Mutating an antibody Fv against a DsbD N-terminal domain protein

The target was the thiol:disulfide interchange protein DsbD N-terminal domain-containing protein from an Alphaproteobacteria bacterium.

Target sequence: MRLILLCLLLWSPPTLAASESSAWQRHEAVSARLITTATTIAVELKLADGWHTYWREPGASGIAPEFTYTTSPNIEIGAVVYPPPIFVDDGSGGYYGYEGGVIFQSPLHRLNAGAGHIGLSLFIGVCRDLCVPVQFDWQVDISAITR

Starting Fv, with the heavy chain (HC) and light chain (LC) each numbered sequentially: VH: QVQLQQSDAELVKPGASVKISCKASGYTFTDEYMHWAKQKPEQGLEWIGYIDPENGETKYNEKFKGKATLTADKSSSTAYMQLNSLTSEDSAVYFCKRLAFDHWGQGTTLTVSS VL: DIQMTQSPASLSVSVGETVTITCRASENIRLFFAWYQQKQGKSPQLLVYAAKKLADGVPSRFSGSGSGTQYSLKINSLQSEDFGSYYCQHYPNGVETFGGGTRLEIK

Predicted structure:
């Protein structure tokens, strides 16, 4: 009991890094939310059954995602990290993309401890028997680091 | 298989309201938006708006704001369009449709006659 | 709002001929474009989506083409069942716009 109590008192589990998520924005074939941590900004997509979206290099007939960031001067956003896509042979040249769920993640770099702001516009094509354009827009305040 | 079954043709007087139904089957009703369109004889199609049956969220063509009201009943898998303050300009065939799989209802003819 | 201008409004042709129907958008609409066929008294049926992809079950004599603001539907070797009305459609994020239609009649 004394050694077990001492180990429990001396070791706290690491606090998970704070993350903030936006509400889900729902469109006909896809929902999206923004997830931010101290070092990342990510878009989580949830595609309706049978719908797909596209990779950075989607193929001849696909539509690459278009990410547009606007940031306060003390914030930099790194390149989007695209998960490995699937290839689907659809009889018309095929495409590289995603079904079900996908997370597009970018590094978030703070240049100082001050408060900041991130605006993100994401434009994607989502397809099944038709293709539809979907635009998501987020505005996120980043709190100053305080002691 | 997907089916969109609309209510029967309506003959109504000017100034009245009408409610057109669209019963969906063959898919999960709440997974897809329901769209509505108007077609007058020998004229093109006009988009009226959509409803998200999951949460009741709607979007309207500006031309139809105040004219059309879209609703959905999850328990019966039925979408509805109410048209208010009817005039002869509202006489048309009205369609419900899905975007996916390109399914249209059979159309509901509305005749507004004094 | 995006305007869709479809031409011609009507066309009288014989079985076996090749026809082309056009749609012009008031601004660039990318791939968010479709063609529909409508028979008298019926609902429209999808022919082509994403400007050039044939819907399931559509004969290969139909083809779509175009980009930007200008799109075409071509019917090679017209068949008797191809007579009817044709509509183009643009569907941006939740807003749909239709062309005025083309009536294709037997000469």
């Amino acid at each position: 009991m004394r050694l077990i109590l001492l180990c429990l008192l001396l070791w706290s589990p690491p606090t998970l890094a704070a993350s903030e998520s936006s509400a889900w924005q729902r469109h006909e074939a896809v929902s999206a939310r923004l997830i931010t941590t101290a070092t990342t900004i990510a878009v989580e997509l949830k595609l309706a059954d049978g719908w797909h979206t596209y990779w950075r290099e989607p193929g001849a007939s696909g539509i690459a995602p278009e990410f547009t960031y606007t940031t306060s001067p003390n914030i930099e956003i790194g390149a989007v990290v695209y998960p490995p896509p699937i290839f689907v042979d659809d009889g018309s040249g095929g495409y590289y993309g995603y079904e079900g769920g996908v997370i597009f993640q970018s590094p978030l770099h703070r240049l100082n401890a001050g408060a900041g702001h991130i605006g993100l516009s994401l434009f994607i094509g989502v397809c099944r028997d038709l293709c539809v354009p979907v635009q998501f827009d987020w505005q996120v305040d980043i709190s100053a680091i305080t002691r | 298989q997907v089916q969109l079954q609309q209510s029967d043709a309506e003959l109504v007087k000017p100034g009245a309201s009408v409610k057109i139904s669209c019963k969906a089957s063959g898919y999960t009703f709440t997974d897809e938006y329901m769209h509505w369109a108007k077609q007058k004889p020998e004229q093109g199609l006009e988009w009226i708006g959509y409803i998200d049956p999951e949460n009741g969220e709607t979007k309207y063509n500006e031309k139809f704001k105040g004219k059309a009201t879209l609703t959905a009943d999850k328990s019966s898998s039925t979408a509805y369009m109410q048209l208010n303050s009817l005039t002869s300009e509202d006489s048309a065939v009205y369609f419900c449709k899905r975007l996916a799989f390109d399914h249209w209802g059979q159309g509901t003819t509305l005749t507004v006659s004094s | 709002d995006i305007q869709m201008t479809q031409s011609p409004a009507s066309l009288s042709v014989s079985v076996g001929e090749t026809v082309t129907i056009t749609c012009r958008a008031s601004e660039n609409i990318r791939l968010f474009f479709a063609w529909y066929q409508q028979k008298q008294g019926k609902s429209p049926q999808l022919l082509v989506y994403a400007a050039k992809k044939l819907a399931d079950g559509v004969p290969s004599r139909f083809s779509g083409s175009g980009s930007g603001t200008q799109y075409s539907l071509k019917i090679n070797s017209l068949q008797s069942e191809d007579f009817g009305s044709y509509y183009c459609q643009h569907y941006p994020n939740g807003v749909e716009t239709f062309g005025g239609g083309t009536r294709l009649e037997i000469k």

All structures and binding effects described here were predicted by computation, and none was measured at the bench.

The first design combined HC Glu32Asp and Tyr33His in CDR-H1 with LC Arg30Glu in CDR-L1, and the set was predicted to be deleterious. It shortened an acid, shrank an aromatic ring and reversed a charge. Neither it nor the starting Fv had a reliable placement on the target, so contacts could not explain the drop. The starting Fv remained the template, meaning the best design so far and the basis for the next.

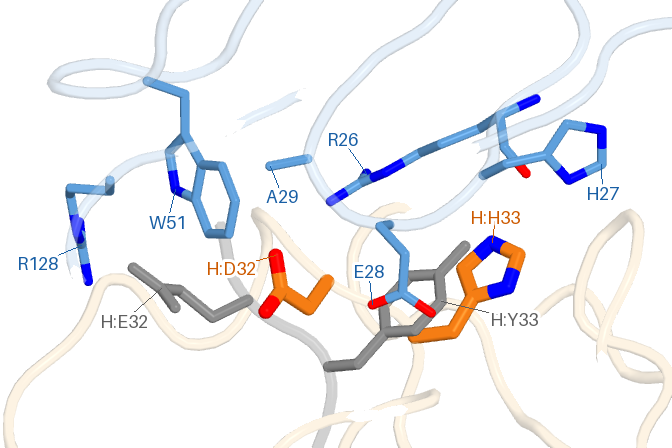
HC Glu32Asp and Tyr33His near target Arg26, His27, Glu28 and Arg128, with old side chains in gray, new ones in orange and target residues in blue. Here and below, any dashes link polar atoms that lie close in one sampled model; the text follows the consensus of the predictions, so the two can differ.

HC His35Asn, in CDR-H1, came out neutral in the model. Both side chains can form hydrogen bonds, but with the binding mode still unresolved there were no interactions to compare. His35 stayed.

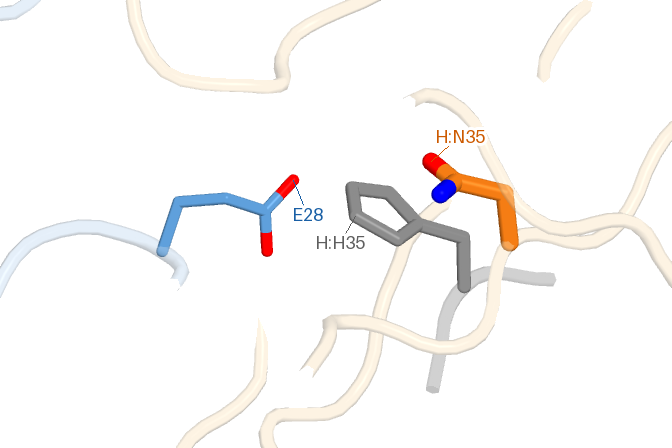
HC His35Asn with target Glu28.

With LC Phe32Leu, in CDR-L1, the modelled interface improved. The Fv now took up a well-defined position, with Leu32 resting against target Phe123 and Pro133. These nonpolar strand residues suit a hydrophobic partner, and leucine may have fitted where the larger, rigid ring did not. This design became the template.

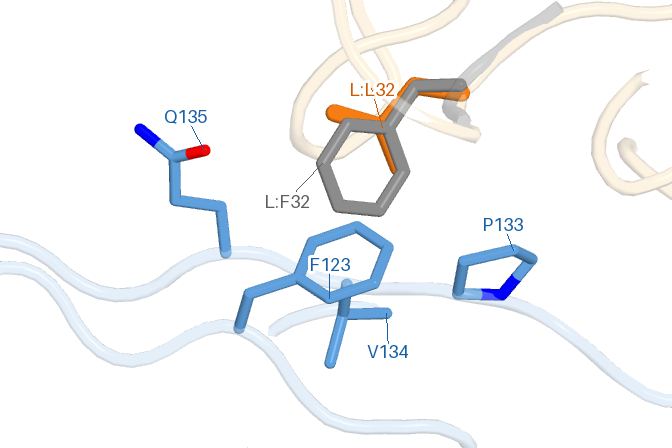
LC Phe32Leu with target Phe123, Pro133, Val134 and Gln135, the previous binder superimposed on the new pose.

HC Asp52Trp, in CDR-H2, made the Fv much less likely to bind, by the model. Asp52 had lain against target Arg26 and formed a salt bridge with it, whereas the mutant could not be placed with confidence. Tryptophan removed the charge and added considerable bulk, and either could have done the damage. The mutation was discarded.

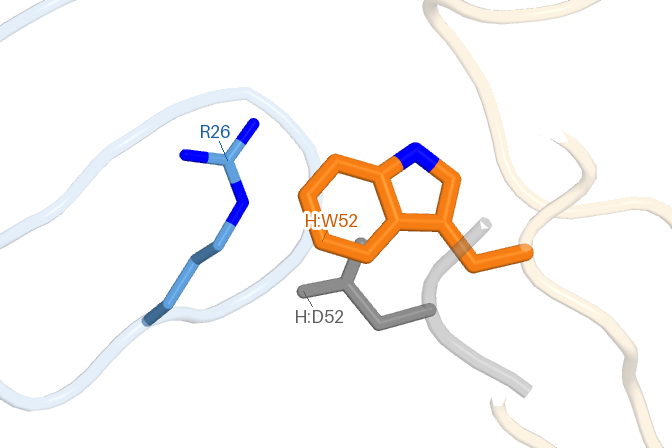
HC Asp52Trp with target Arg26.

LC Arg30Gly was predicted to be deleterious. In the template, this CDR-L1 arginine made a salt bridge to target Glu66 while leaning on target Phe123. Glycine has no side chain for either job and also loosens the backbone. The pose became uncertain, and Arg30 was retained.

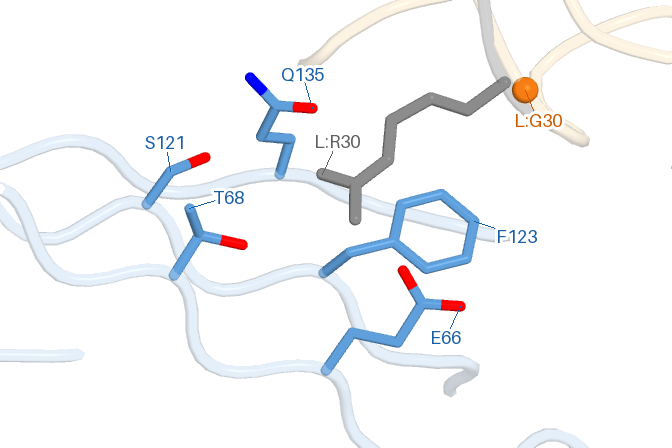
LC Arg30Gly, overlaid on the template's pose, with target Glu66, Phe123 and Gln135.

The modelled interface also deteriorated with LC Arg30Leu, which was not kept. Leucine could in principle cover target Phe123, but it cannot pair with target Glu66, and no dependable pose emerged. Nonpolar bulk alone was apparently no substitute for arginine.

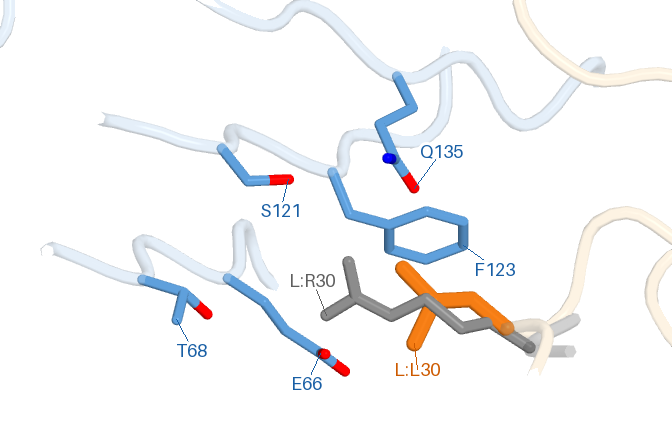
LC Arg30Leu with target Glu66, Phe123 and Gln135.

HC Asp31Glu, in CDR-H1, lowered the predicted likelihood of binding. Asp31 had touched target Ala48 and hydrogen-bonded through its own backbone to target Arg26. Glutamate keeps both the charge and the backbone groups, so these contacts do not readily explain why the mutant's placement became unreliable. The template was unchanged.

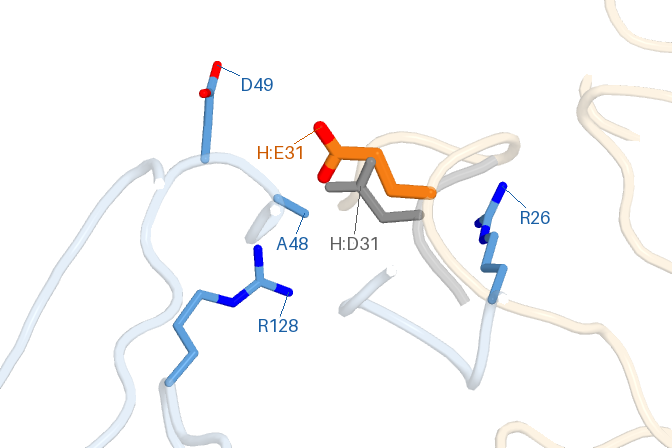
HC Asp31Glu with target Arg26, Ala48, Asp49 and Arg128.

For LC Asn93His, in CDR-L3, the prediction was deleterious. Asn93 had nestled against target His27 and Gln135 and made a hydrogen bond to the backbone of Gln135. Histidine is polar too, but its larger ring may not have met that backbone at the same distance and angle. The mutant had no clear binding mode, so Asn93 stayed.

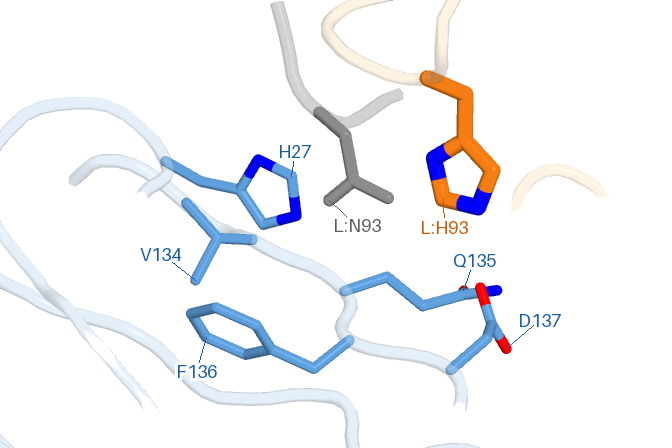
LC Asn93His, overlaid on the template's pose, with target His27, Val134, Gln135 and Phe136.

LC Arg30Ile caused the modelled interface to deteriorate sharply. The arginine's salt bridge to target Glu66 was again impossible, and the pose was no longer trustworthy. Branching close to the backbone might explain why isoleucine fared worse than glycine or leucine, but all three pointed to a need for a long, positive side chain. It was dropped.

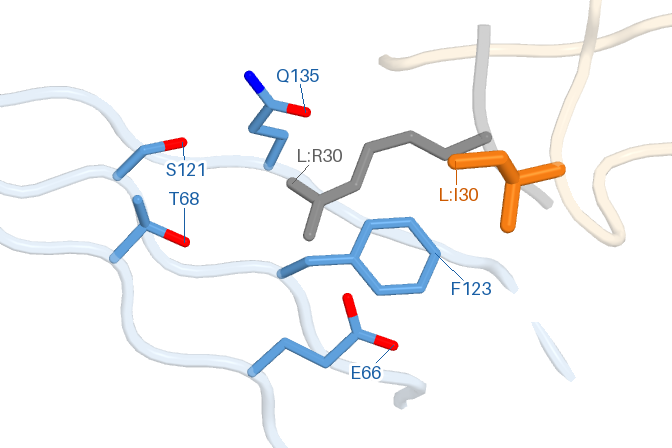
LC Arg30Ile with target Glu66, Phe123 and Gln135.

Together, HC Tyr33Arg, LC Arg30Asp and LC Leu32Glu were predicted to be strongly deleterious. HC Tyr33 had lain against target His27 and Glu28, hydrogen-bonding to the backbone of Arg26 and, through its own backbone, to Glu28. In the template's arrangement, the new arginine would sit near the like-charged target Arg26, LC Asp30 would face the acidic target Glu66, and LC Glu32 would put a charge on target Phe123 and Pro133. Any of these could have cost the design its defined pose, and none was carried forward.

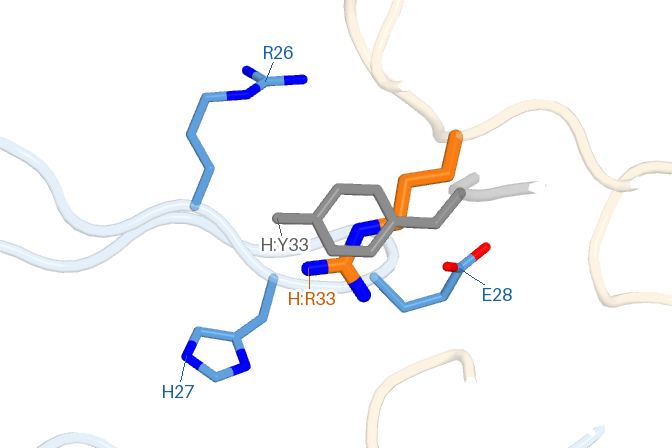
HC Tyr33Arg with target Arg26, His27 and Glu28.

HC His35Tyr left the Fv far less likely to bind, according to the model. His35 had hydrogen-bonded to target Glu28, and the mutant settled into no reliable position. Tyrosine can also donate a hydrogen bond, so its greater length was the more plausible problem. The template kept histidine.

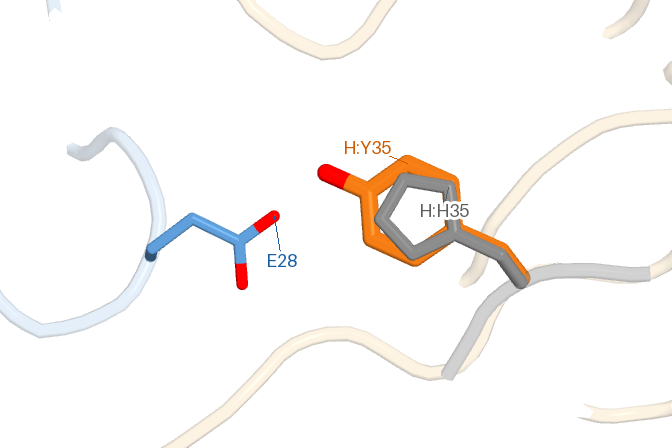
HC His35Tyr, overlaid on the template's pose, with target Glu28.

LC Tyr91Phe, in CDR-L3, was predicted to be beneficial. Tyr91 had contacted only target Pro133, while Phe91 lay along target Leu130, Cys131, Val132 and Pro133. Removing the hydroxyl probably let the ring settle onto this nonpolar stretch without burying a polar group. Other contacts appeared too: LC Leu32 reached target Ile63, LC Leu46 met target Leu130, and LC Tyr49 met target Asp129. This became the new template.

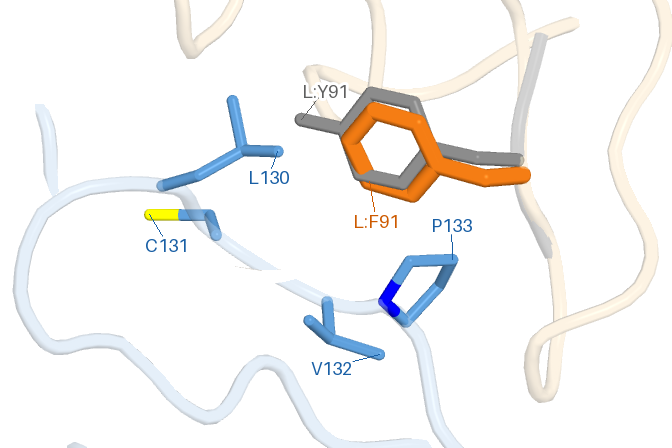
LC Tyr91Phe with target Leu130, Cys131, Val132 and Pro133, the previous binder superimposed on the new pose.

When HC Asp52Glu was combined with LC Tyr49Gly and Pro92Lys, the modelled interface deteriorated severely. HC Asp52 had paired with target Arg26, and glutamate kept that charge on a longer arm. LC Tyr49, a framework residue, had covered target Asp129 and Leu130, which glycine could not do. LC Pro92 only grazed target Pro133, though it may have helped shape CDR-L3. The mutant could not be positioned reliably and the causes could not be separated, so all three mutations were discarded.

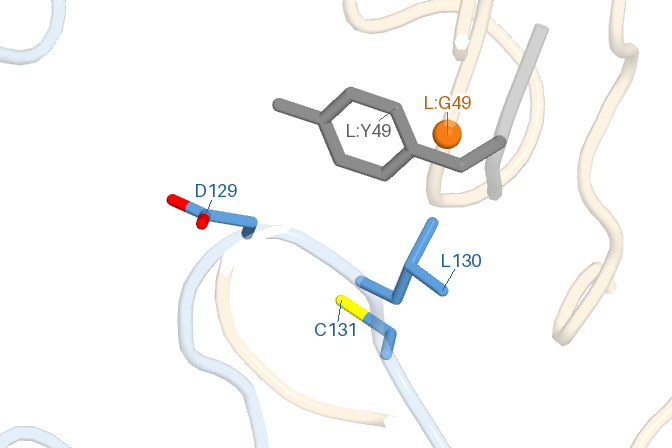
LC Tyr49Gly with target Asp129, Leu130 and Cys131.

HC Ala100Asp and Phe101Pro in CDR-H3, together with LC Tyr49Lys, were predicted to be strongly beneficial. HC Ala100 had touched target Trp51 and shared a backbone-to-backbone hydrogen bond with target Leu130. Asp100 still touched Trp51 but also lay against target Asp129 and Leu130, hydrogen-bonding to the backbone of both. It engaged target Arg128 through a salt bridge and a hydrogen bond from its own backbone. A short carboxylate suits the exposed backbone amides of a loop, which may have offset its closeness to the like-charged Asp129.

In the same design, HC Pro101 only brushed target Arg128, where phenylalanine had rested on Arg128 and Asp129. LC Lys49 kept the tyrosine's contacts with target Asp129 and Leu130 and added a salt bridge to Asp129. Elsewhere, HC Glu32 gained a salt bridge to target Arg128 and LC Asn93 gained contact with target His27, while HC Thr30 and Asp31 lost their backbone hydrogen bonds to target Arg26, and Asp31 left target Ala48. Better charge matching around the target loop is a plausible explanation, though no single mutation can be credited. All three entered the template.

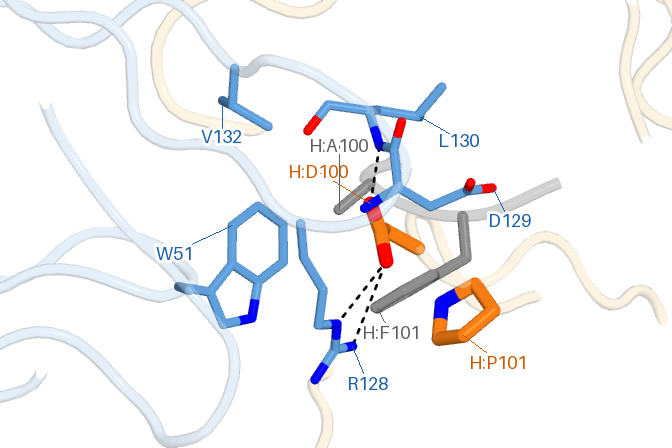
HC Ala100Asp and Phe101Pro with target Trp51, Arg128, Asp129 and Leu130.

On this template, HC His35Tyr was predicted to be deleterious, though less so than before. Tyr35 preserved the histidine's hydrogen bond to target Glu28. HC Tyr33 gained a backbone hydrogen bond to Glu28 and LC Leu32 gained contact with target Phe123, but HC Leu99 lost its contact with Glu28. The larger ring may have disturbed the local fit, although these mixed changes do not settle the cause. His35 was retained.

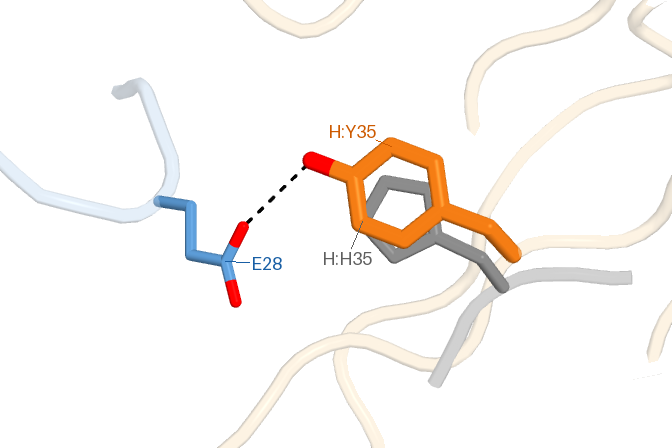
HC His35Tyr with target Glu28.

The best design overall therefore carried HC Ala100Asp and Phe101Pro with LC Phe32Leu, Tyr49Lys and Tyr91Phe. It had a confidently modelled interface and was predicted to be far more likely to bind than the starting Fv.

Its sequence: VH: QVQLQQSDAELVKPGASVKISCKASGYTFTDEYMHWAKQKPEQGLEWIGYIDPENGETKYNEKFKGKATLTADKSSSTAYMQLNSLTSEDSAVYFCKRLDPDHWGQGTTLTVSS VL: DIQMTQSPASLSVSVGETVTITCRASENIRLLFAWYQQKQGKSPQLLVKAAKKLADGVPSRFSGSGSGTQYSLKINSLQSEDFGSYYCQHFPNGVETFGGGTRLEIK

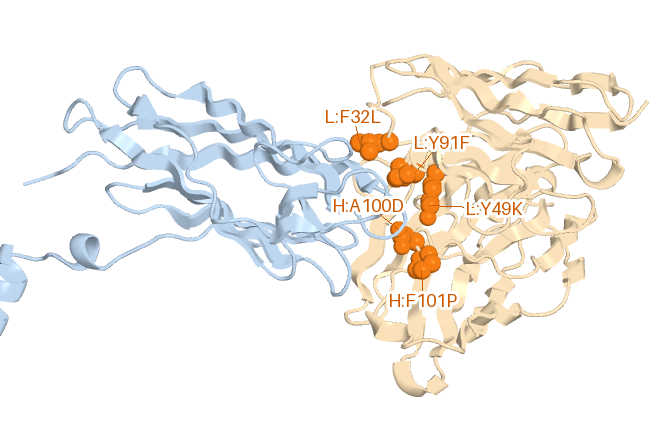
The whole final complex, with the target in pale blue, the binder in pale orange and side chains that differ from the start as orange spheres.

For this target, the predictions favored nonpolar side chains over the region of target Ile63 and Leu130 to Pro133: leucine rather than phenylalanine at LC 32, and phenylalanine rather than tyrosine at LC 91, supported by LC Leu46 and HC Leu99. At the neighboring loop they favored complementary charges, with HC Glu32 and Asp100 facing target Arg128 and LC Lys49 facing target Asp129. The Asp100 and Lys49 mutations were only tested together, alongside HC Pro101.

The predictions also favored keeping LC Arg30 for target Glu66 and Phe123, LC Asn93 for the target backbone at Pro133 and Gln135, and HC Tyr33 and His35 around target His27 and Glu28, although Tyr33 was never mutated alone. They argued against uncharged replacements at LC 30, and against larger side chains at HC 35 and LC 93. Enlarging HC Asp31 or Asp52 was also disfavored on earlier templates, though neither featured among the best design's contacts.